# Designing a minibinder against an SMI1/KNR4 family protein

The target is an SMI1/KNR4 family protein from Actinomycetota.

Target sequence: MRDVVTLAAEALADAGAWLEPGLSGAELSAVQAKWGIVFCADHAALLSIGVPVGDGWLDWRHDPDEKVRERLRAPVDGLLFDVTHNEFWPASWGERPADGEAATERAATVLAGWPRLLPLFGHRYLPAGPYPTPSPVLSVVQSDVIWYGSDLLEWVQREFLGVPLPGHTARPDIANWSWLADGYDDYDL

Starting minibinder sequence: MDRAIFEATKLPIRLYRQGDITEEQFKAQMGAAAVEAANGNEEKLKMYQKYAEETTEFFKPYR

Modelled complex:
Amino acid sequence: MRDVVTLAAEALADAGAWLEPGLSGAELSAVQAKWGIVFCADHAALLSIGVPVGDGWLDWRHDPDEKVRERLRAPVDGLLFDVTHNEFWPASWGERPADGEAATERAATVLAGWPRLLPLFGHRYLPAGPYPTPSPVLSVVQSDVIWYGSDLLEWVQREFLGVPLPGHTARPDIANWSWLADGYDDYDL
Amino acid sequence: MDRAIFEATKLPIRLYRQGDITEEQFKAQMGAAAVEAANGNEEKLKMYQKYAEETTEFFKPYR
Repeated sequence: MRDVVTLAAEALADAGAWLEPGLSGAELSAVQAKWGIVFCADHAALLSIGVPVGDGWLDWRHDPDEKVRERLRAPVDGLLFDVTHNEFWPASWGERPADGEAATERAATVLAGWPRLLPLFGHRYLPAGPYPTPSPVLSVVQSDVIWYGSDLLEWVQREFLGVPLPGHTARPDIANWSWLADGYDDYDL
Repeated sequence: MDRAIFEATKLPIRLYRQGDITEEQFKAQMGAAAVEAANGNEEKLKMYQKYAEETTEFFKPYR
């Protein structure tokens, strides 16, 4: 029986994605050191099988540093945008400071302690490692966070093959981010 | 950003991002949200229609 990540990579190729040769162990280590990140096991496995490239993908081998940095910052930058412009302030953060710069600064400090999300495709992210297999996929646009798959195969099927998520999709914990995905309607925007 | 248009468009955006409505339905619901939020104010209507159009274009490449 083949694992979920191998099946996901095959489904990507069958759907027409272009996969460059996978990262060697040395290349994977170099990417992680360069950016100060740790891929979760499923993400590392995918990138070892093949590096998807093209519109919507991040080419960890060849894309300009500026693009990679922007994609790495995007989940936090999006929440800070909503803090500044859309009154985003979860109840767990306590009373919002009246001064706007103070509010943004406190939000940035809190968000620096959240688990990192690493870019996968478009607005889709995987949790940074260490993280248990299978790793879920989140879609993140500012404070609007959606579960997009309980594993990479489920995500590929939804994203590229038009298969809706099962009604009982597993929602494993990605601290704070999963709260946004599960409780979006429960906080006052 | 004006809270009225933000609140009025949250649902169509979420529905579209979830795949529950088509692009055509998304555009229609965003337009309706702009009209409803403006509540007869012509200056707000122009602002809200622009917001709705820009937001719709933002999601065109991906949901």

All structures and outcomes here come from computation and interface scoring, and none was measured experimentally.

## 1. F58N/F59W/Y62R

These substitutions replace three aromatic residues near the binder's C-terminus. In helix 3, F58 and F59 lie against target V141, and F58 also meets H123. In the following loop, Y62 hydrogen-bonds to target D55 and the G56 backbone and rests against F121 and G122.

The variant is inferior by the score to the starting design, which remains the running best. It cannot be placed reliably on the target. Disrupted aromatic packing is a plausible cause, but the three effects cannot be separated.

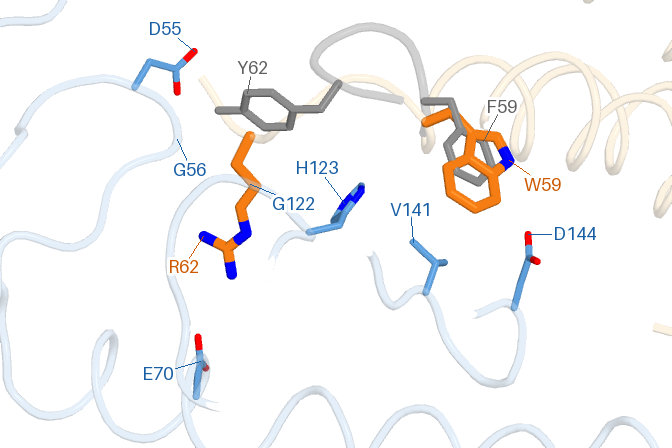
Binder Y62R and F59W overlaid on the starting pose near target D55, H123 and V141, with old side chains gray, new ones orange and target residues blue. Only one of the repeated predictions is pictured each time, with dashes for its possible hydrogen bonds; only those that persist from model to model count as bonds in the text.

## 2. F6I

Binder F6, in helix 1, touches the target's loop residue N86. Exchanging its ring for a branched aliphatic chain leaves the score essentially unchanged, and F6 is kept.

I6 still meets N86, while contacts around binder F58 and Y62 rearrange. In this pose, either hydrophobic side chain seems adequate.

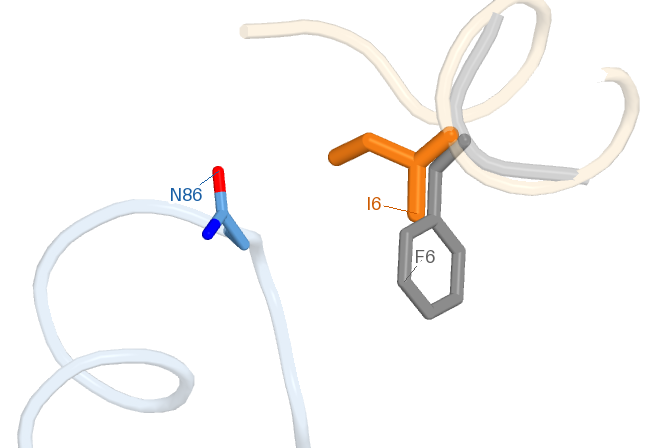
Binder F6I beside target N86.

## 3. Y62R

This variant changes only binder Y62, the tyrosine that contacts target D55, G56, F121 and G122. The substitution is predicted to diminish binding and is dropped.

No dependable pose emerges. Arginine could in principle pair with target D55, but a flexible, charged chain probably replaces the tyrosine's flat packing surface poorly. This substitution could by itself account for the first variant's decline.

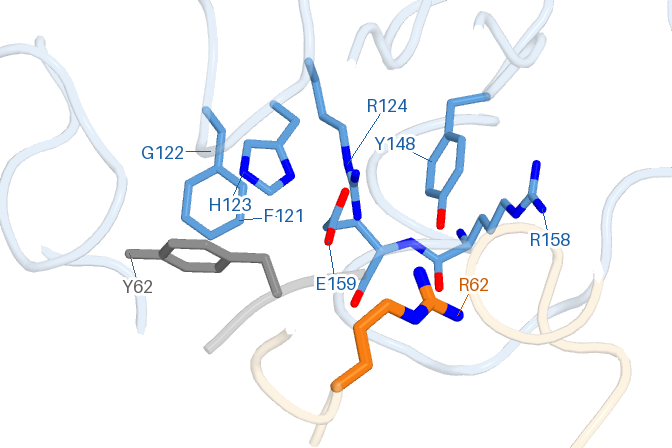
Binder Y62R overlaid on the starting pose near target F121, G122, H123 and R124.

## 4. M1Q/R17K/R63E

Binder M1 touches target N86, and the backbone of binder R63 hydrogen-bonds to target H123 and R124. R17, in helix 1, forms a salt bridge with target D144, hydrogen-bonds to S139 and Y148, and lies against V141 and I146, despite the like charge of nearby R124.

By the score this variant is inferior, and the running best stands. Its placement is uncertain. Lysine retains the charge but lacks the guanidinium group that lets arginine bond in several directions, so R17K is a reasonable suspect, though it is not isolated.

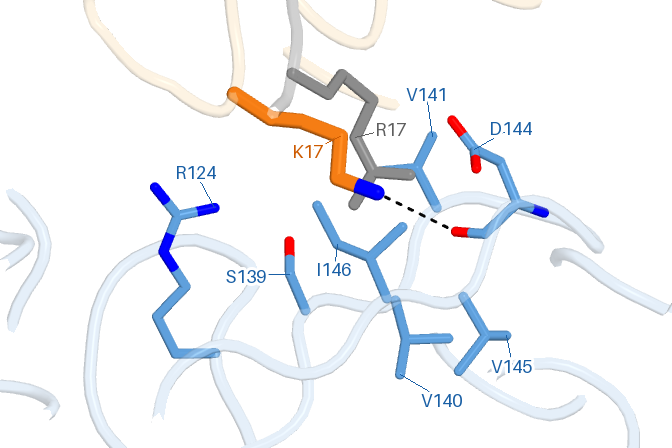
Binder R17K among target R124, S139, V141, D144 and I146.

## 5. K10A/F59H/Y62H

Binder K10, in helix 1, has no persistent target contact. F59 rests on target V141, and Y62 on the patch around D55 and G122.

Predicted binding falls, so none of the three is retained. The model finds no convincing arrangement for the complex. Histidine is smaller and more polar than the rings it replaces and may pack less well, although K10A could also contribute.

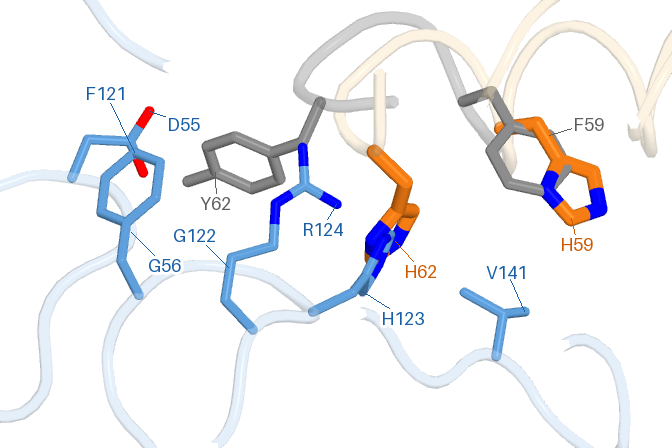
Binder Y62H and F59H overlaid on the starting pose near target D55, G122, H123 and V141.

## 6. R14E

Binder R14, in helix 1, forms a salt bridge with target D144 and lies against I146, both on a strand. Reversing its charge gives a design that is inferior by the score, and R14 stays.

The new pose is too uncertain to interpret. The likely problem is electrostatic, since glutamate would put a carboxylate next to that of D144 and turn attraction into repulsion.

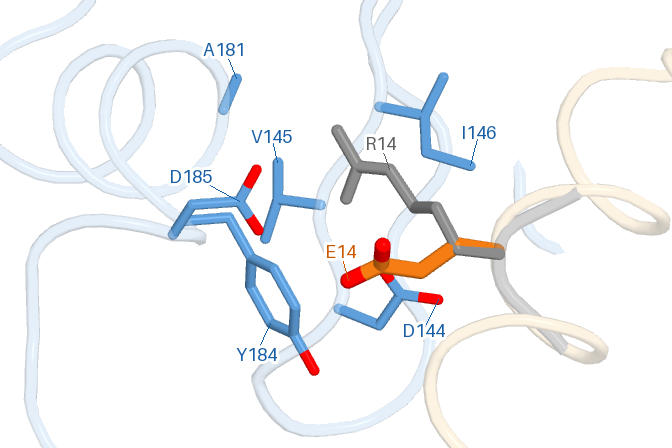
Binder R14E overlaid on the starting pose near target D144, I146 and D185.

## 7. E7P/F59M/R63E

Binder E7, in helix 1, makes no lasting target contact. F59 touches target V141, and R63 bonds through its backbone to target H123 and R124.

Together the substitutions are predicted to diminish binding, and they are discarded. No well-defined complex results. Proline lacks the amide hydrogen that a helix uses for its internal bonds and may distort helix 1, but the other two changes could matter as well.

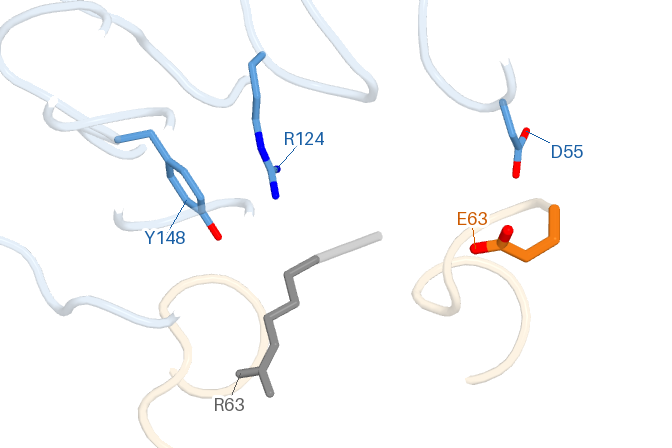
Binder R63E overlaid on the starting pose near target D55, R124 and Y148.

## 8. L11R

Binder L11 sits in helix 1 without any consistent target contact. With arginine here, the design is far superior by the score and becomes the running best.

R11 makes no consistent contact either, but the binder shifts. Its F6 now also meets target D82 and F88, and its R3 meets Y187, while the salt bridges from binder R3 to target E87 and from binder R14 to target D144 disappear. The contacts do not directly explain the gain. Added positive charge may suit this acidic target, or the substitution may alter how helix 1 sits.

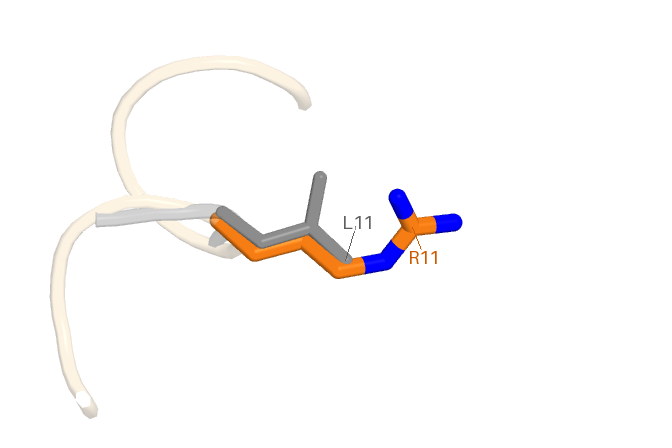
Binder L11R, with no target residue close enough to be drawn.

## 9. R3V/F6N/E7H

In the running best, binder R3 and E7 both touch target Y187, with E7 close to the like charges of D185 and D186. Binder F6 lies against target D82, N86 and F88.

The variant is predicted to diminish binding sharply and is set aside. V3 touches target E87, N6 keeps only N86, and H7 has no regular partner. Binder M1 also loses a backbone hydrogen bond with target H85. Thinner packing at the start of helix 1 probably outweighs any relief of repulsion at position 7.

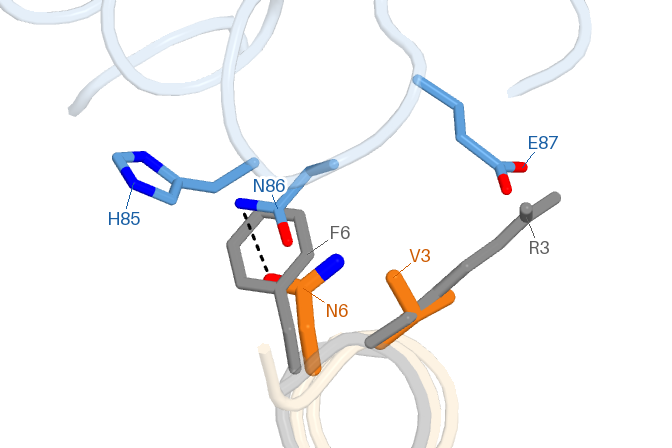
Binder F6N and R3V beside target H85, N86 and E87.

## 10. K10R

Binder K10 forms a salt bridge with target D186 in the running best. The substitution preserves its charge, yet the result is far inferior by the score, and K10 is kept.

R10 gives up that salt bridge, instead bonding to the backbone of target Y184 and lying against Y184 and Y187. Binder R3 and E7 lose Y187, and F6 loses target F88. In this sequence context, the larger side chain seems to gain its contacts at its neighbors' expense.

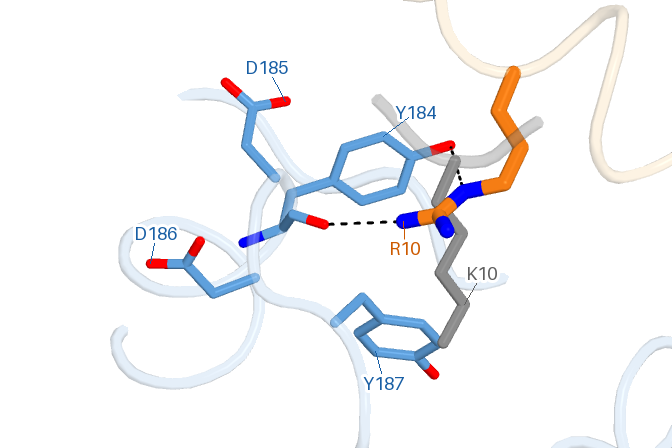
Binder K10R near target Y184, D185, D186 and Y187.

## 11. Q18R

Binder Q18, in helix 1, rests against target I146. Arginine here causes a large drop in predicted binding, so the running best is unchanged.

R18 keeps I146 and makes a backbone hydrogen bond to target R158, but the binder moves. Its R3 and R14 regain their original salt bridges, while contacts with target H85, D82 and Y187 are lost. The move may undo the placement that came with L11R. Extra positive charge evidently does not help everywhere.

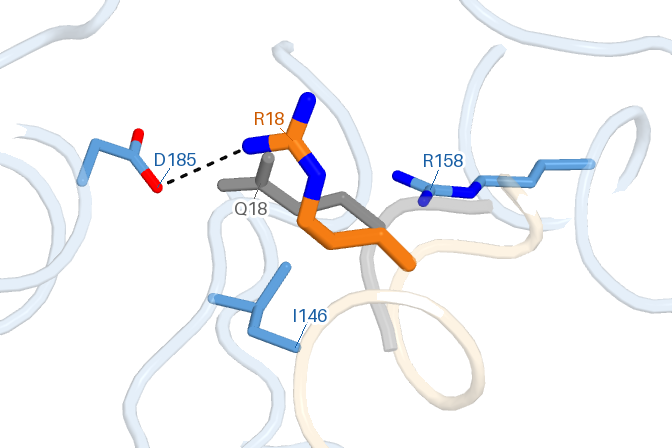
Binder Q18R near target I146, R158 and D185.

## 12. K10Y/Q18Y/F59R

Binder K10 pairs with target D186, Q18 touches target I146, and F59 lies against target V141 and D144.

The score ranks this variant as greatly inferior, and it is not carried forward. Its docking is unresolved. Removing a salt-bridging lysine and placing a charge beside the nonpolar V141 could both be costly, but no single substitution can be blamed.

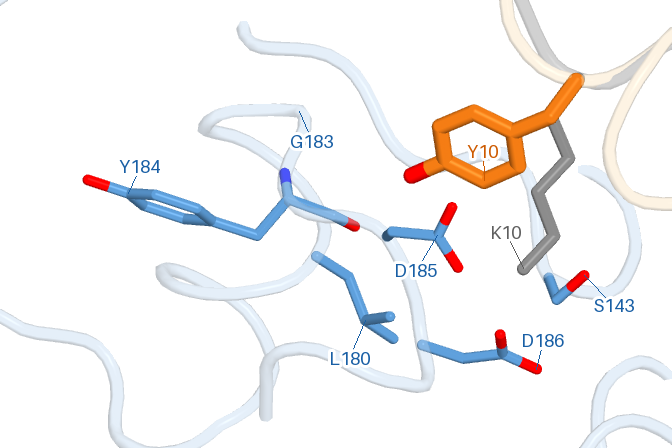
Binder K10Y overlaid on the running best's pose near target Y184, D185 and D186.

## 13. E7K/K10R/R14K

All three positions lie along binder helix 1. E7 touches target Y187 near the acidic D185 and D186, and K10 pairs with D186. R14 hydrogen-bonds to the backbones of target V145, L180 and A181 and touches I146.

This combination is predicted to boost binding substantially and becomes the running best. K7 lies against target L189, as does binder R3, which also bonds to the backbones of E87 and L189. K14 forms a salt bridge with target D144, keeps V145 and I146, and meets Y184. R10 only grazes the target.

Replacing an acid with a base near an acidic loop plausibly helps, though this variant cannot apportion the credit. K10R was unfavorable alone, so context matters.

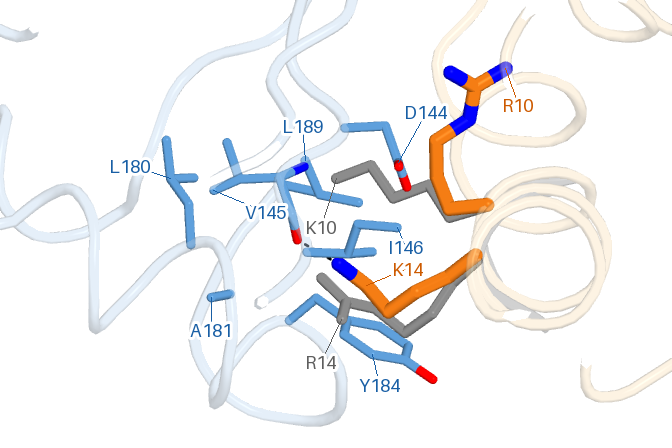
Binder R14K and K10R near target D144, I146, Y184 and L189.

## 14. K14R

Binder K14 pairs with target D144 and contacts V145, I146 and Y184. Restoring arginine makes no appreciable difference to the score, and the running best keeps lysine.

R14 trades those contacts for a hydrogen bond to the backbone of target A181. Either long, basic residue appears to serve, so R14K probably did not drive the previous gain. This design also differs from the much poorer variant 10 only by E7K, which points to a real benefit from K7, at least alongside R10.

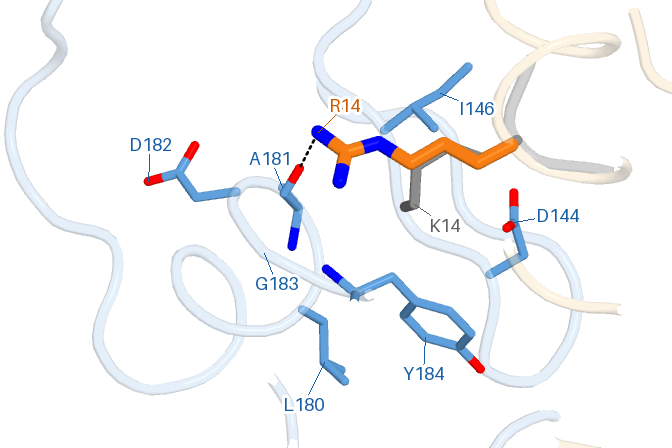
Binder K14R near target D144, I146, A181 and Y184.

## 15. F58G

Binder F58 extends from helix 3 onto target V141 and Q142. Removing its side chain is predicted to diminish binding severely, and F58 stays.

The variant has no trustworthy pose. Glycine offers no side-chain surface to cover V141 and also tends to destabilize helices, so both packing and folding may suffer.

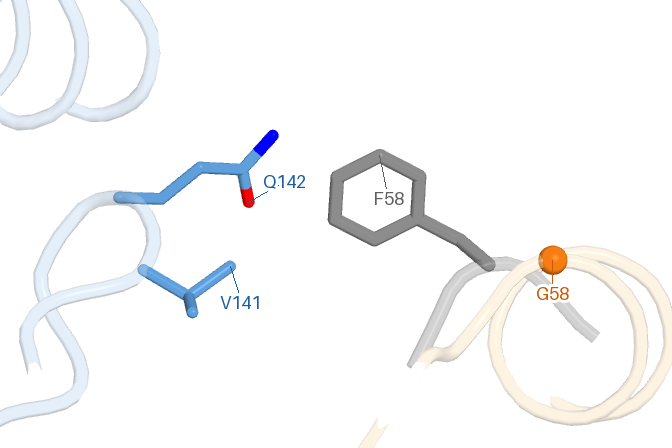
Binder F58G overlaid on the running best's pose beside target V141 and Q142.

## 16. R10N/Y51L/Y62W

Binder R10 brushes target D82, S143, D144 and L189. Y51, in helix 3, touches target N86, and Y62 now lies against target H123 and V141.

By the score the variant is far inferior, and it is dropped. Its position on the target cannot be established. The loss of a positive charge, the loss of a ring at position 51 and the extra bulk at position 62 are all possible causes.

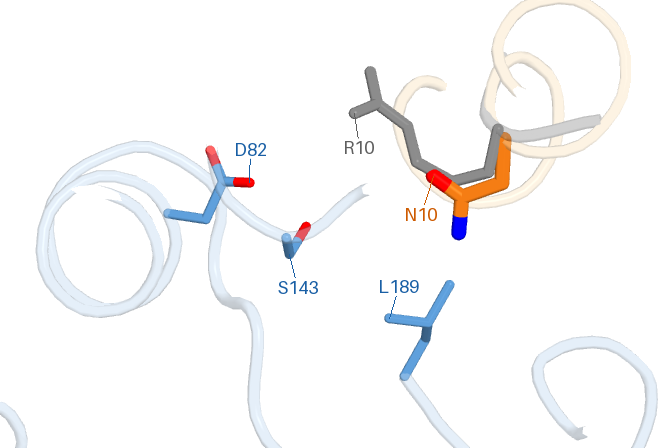
Binder R10N overlaid on the running best's pose near target D82, S143 and L189.

## 17. K14N

Binder K14, which reaches target D144, V145, I146 and Y184, is replaced by a short, neutral amide. Predicted binding declines steeply, so lysine is retained.

N14 touches only Y184, losing the salt bridge, the backbone hydrogen bond and the contact with I146. Taken with the glutamate and arginine variants, this suggests that the position needs reach and positive charge more than one particular salt bridge.

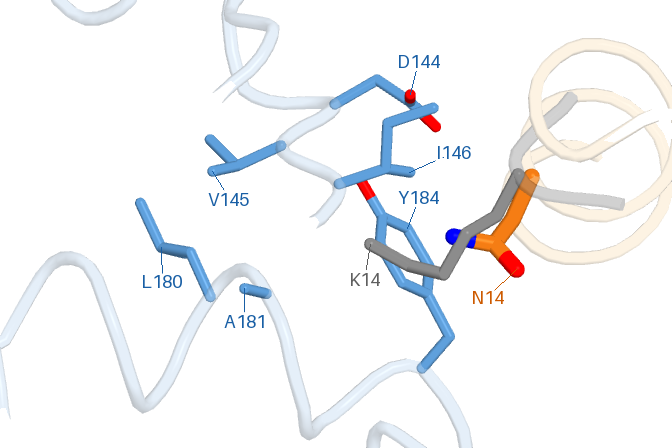
Binder K14N near target D144, V145, I146 and Y184.

## 18. F59I

Binder F59, in helix 3, lies against target V141. Isoleucine keeps the position hydrophobic but is markedly inferior by the score, and the running best is unchanged.

I59 makes only glancing contact with V141. Its shorter, branched chain probably cannot fill the space the ring occupies, so hydrophobicity alone seems insufficient.

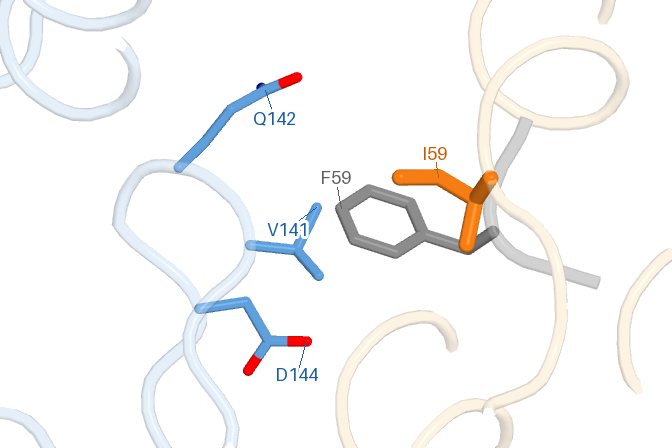
Binder F59I near target V141, Q142 and D144.

## What the target wants from a binder

The best design overall is variant 13, which carries E7K/K10R/L11R/R14K. It is far superior by the score to the starting design, and its interface is predicted with confidence.

Final minibinder sequence: MDRAIFKATRRPIKLYRQGDITEEQFKAQMGAAAVEAANGNEEKLKMYQKYAEETTEFFKPYR

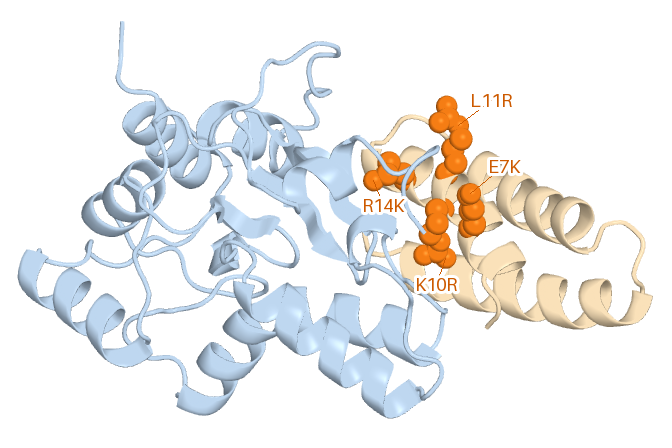
The final complex, with the target pale blue, the binder pale orange and the side chains that differ from the start as orange spheres.

The predictions favor a basic helix 1 against the target's acidic surface. Binder position 14 needs a long, positive side chain, lysine or arginine, near target D144. Position 7 favors lysine over glutamate, and position 11 favors arginine over leucine despite lacking direct contact. Arginine at position 10 succeeds only in designs that also carry K7. Binder R17 ties together target S139, V141, D144 and I146, and R3 holds the backbones of E87 and L189. Both seem worth keeping, although neither was changed alone.

The predictions also favor aromatic packing around target V141, supplied by binder F58, F59 and Y62. Binder F6 covers target D82, N86 and F88, and isoleucine was tolerated there in the starting pose.

The choices to avoid, according to the models, are an acidic or short neutral residue at binder position 14, arginine at 18 or 62, and smaller side chains such as glycine at 58 or isoleucine at 59.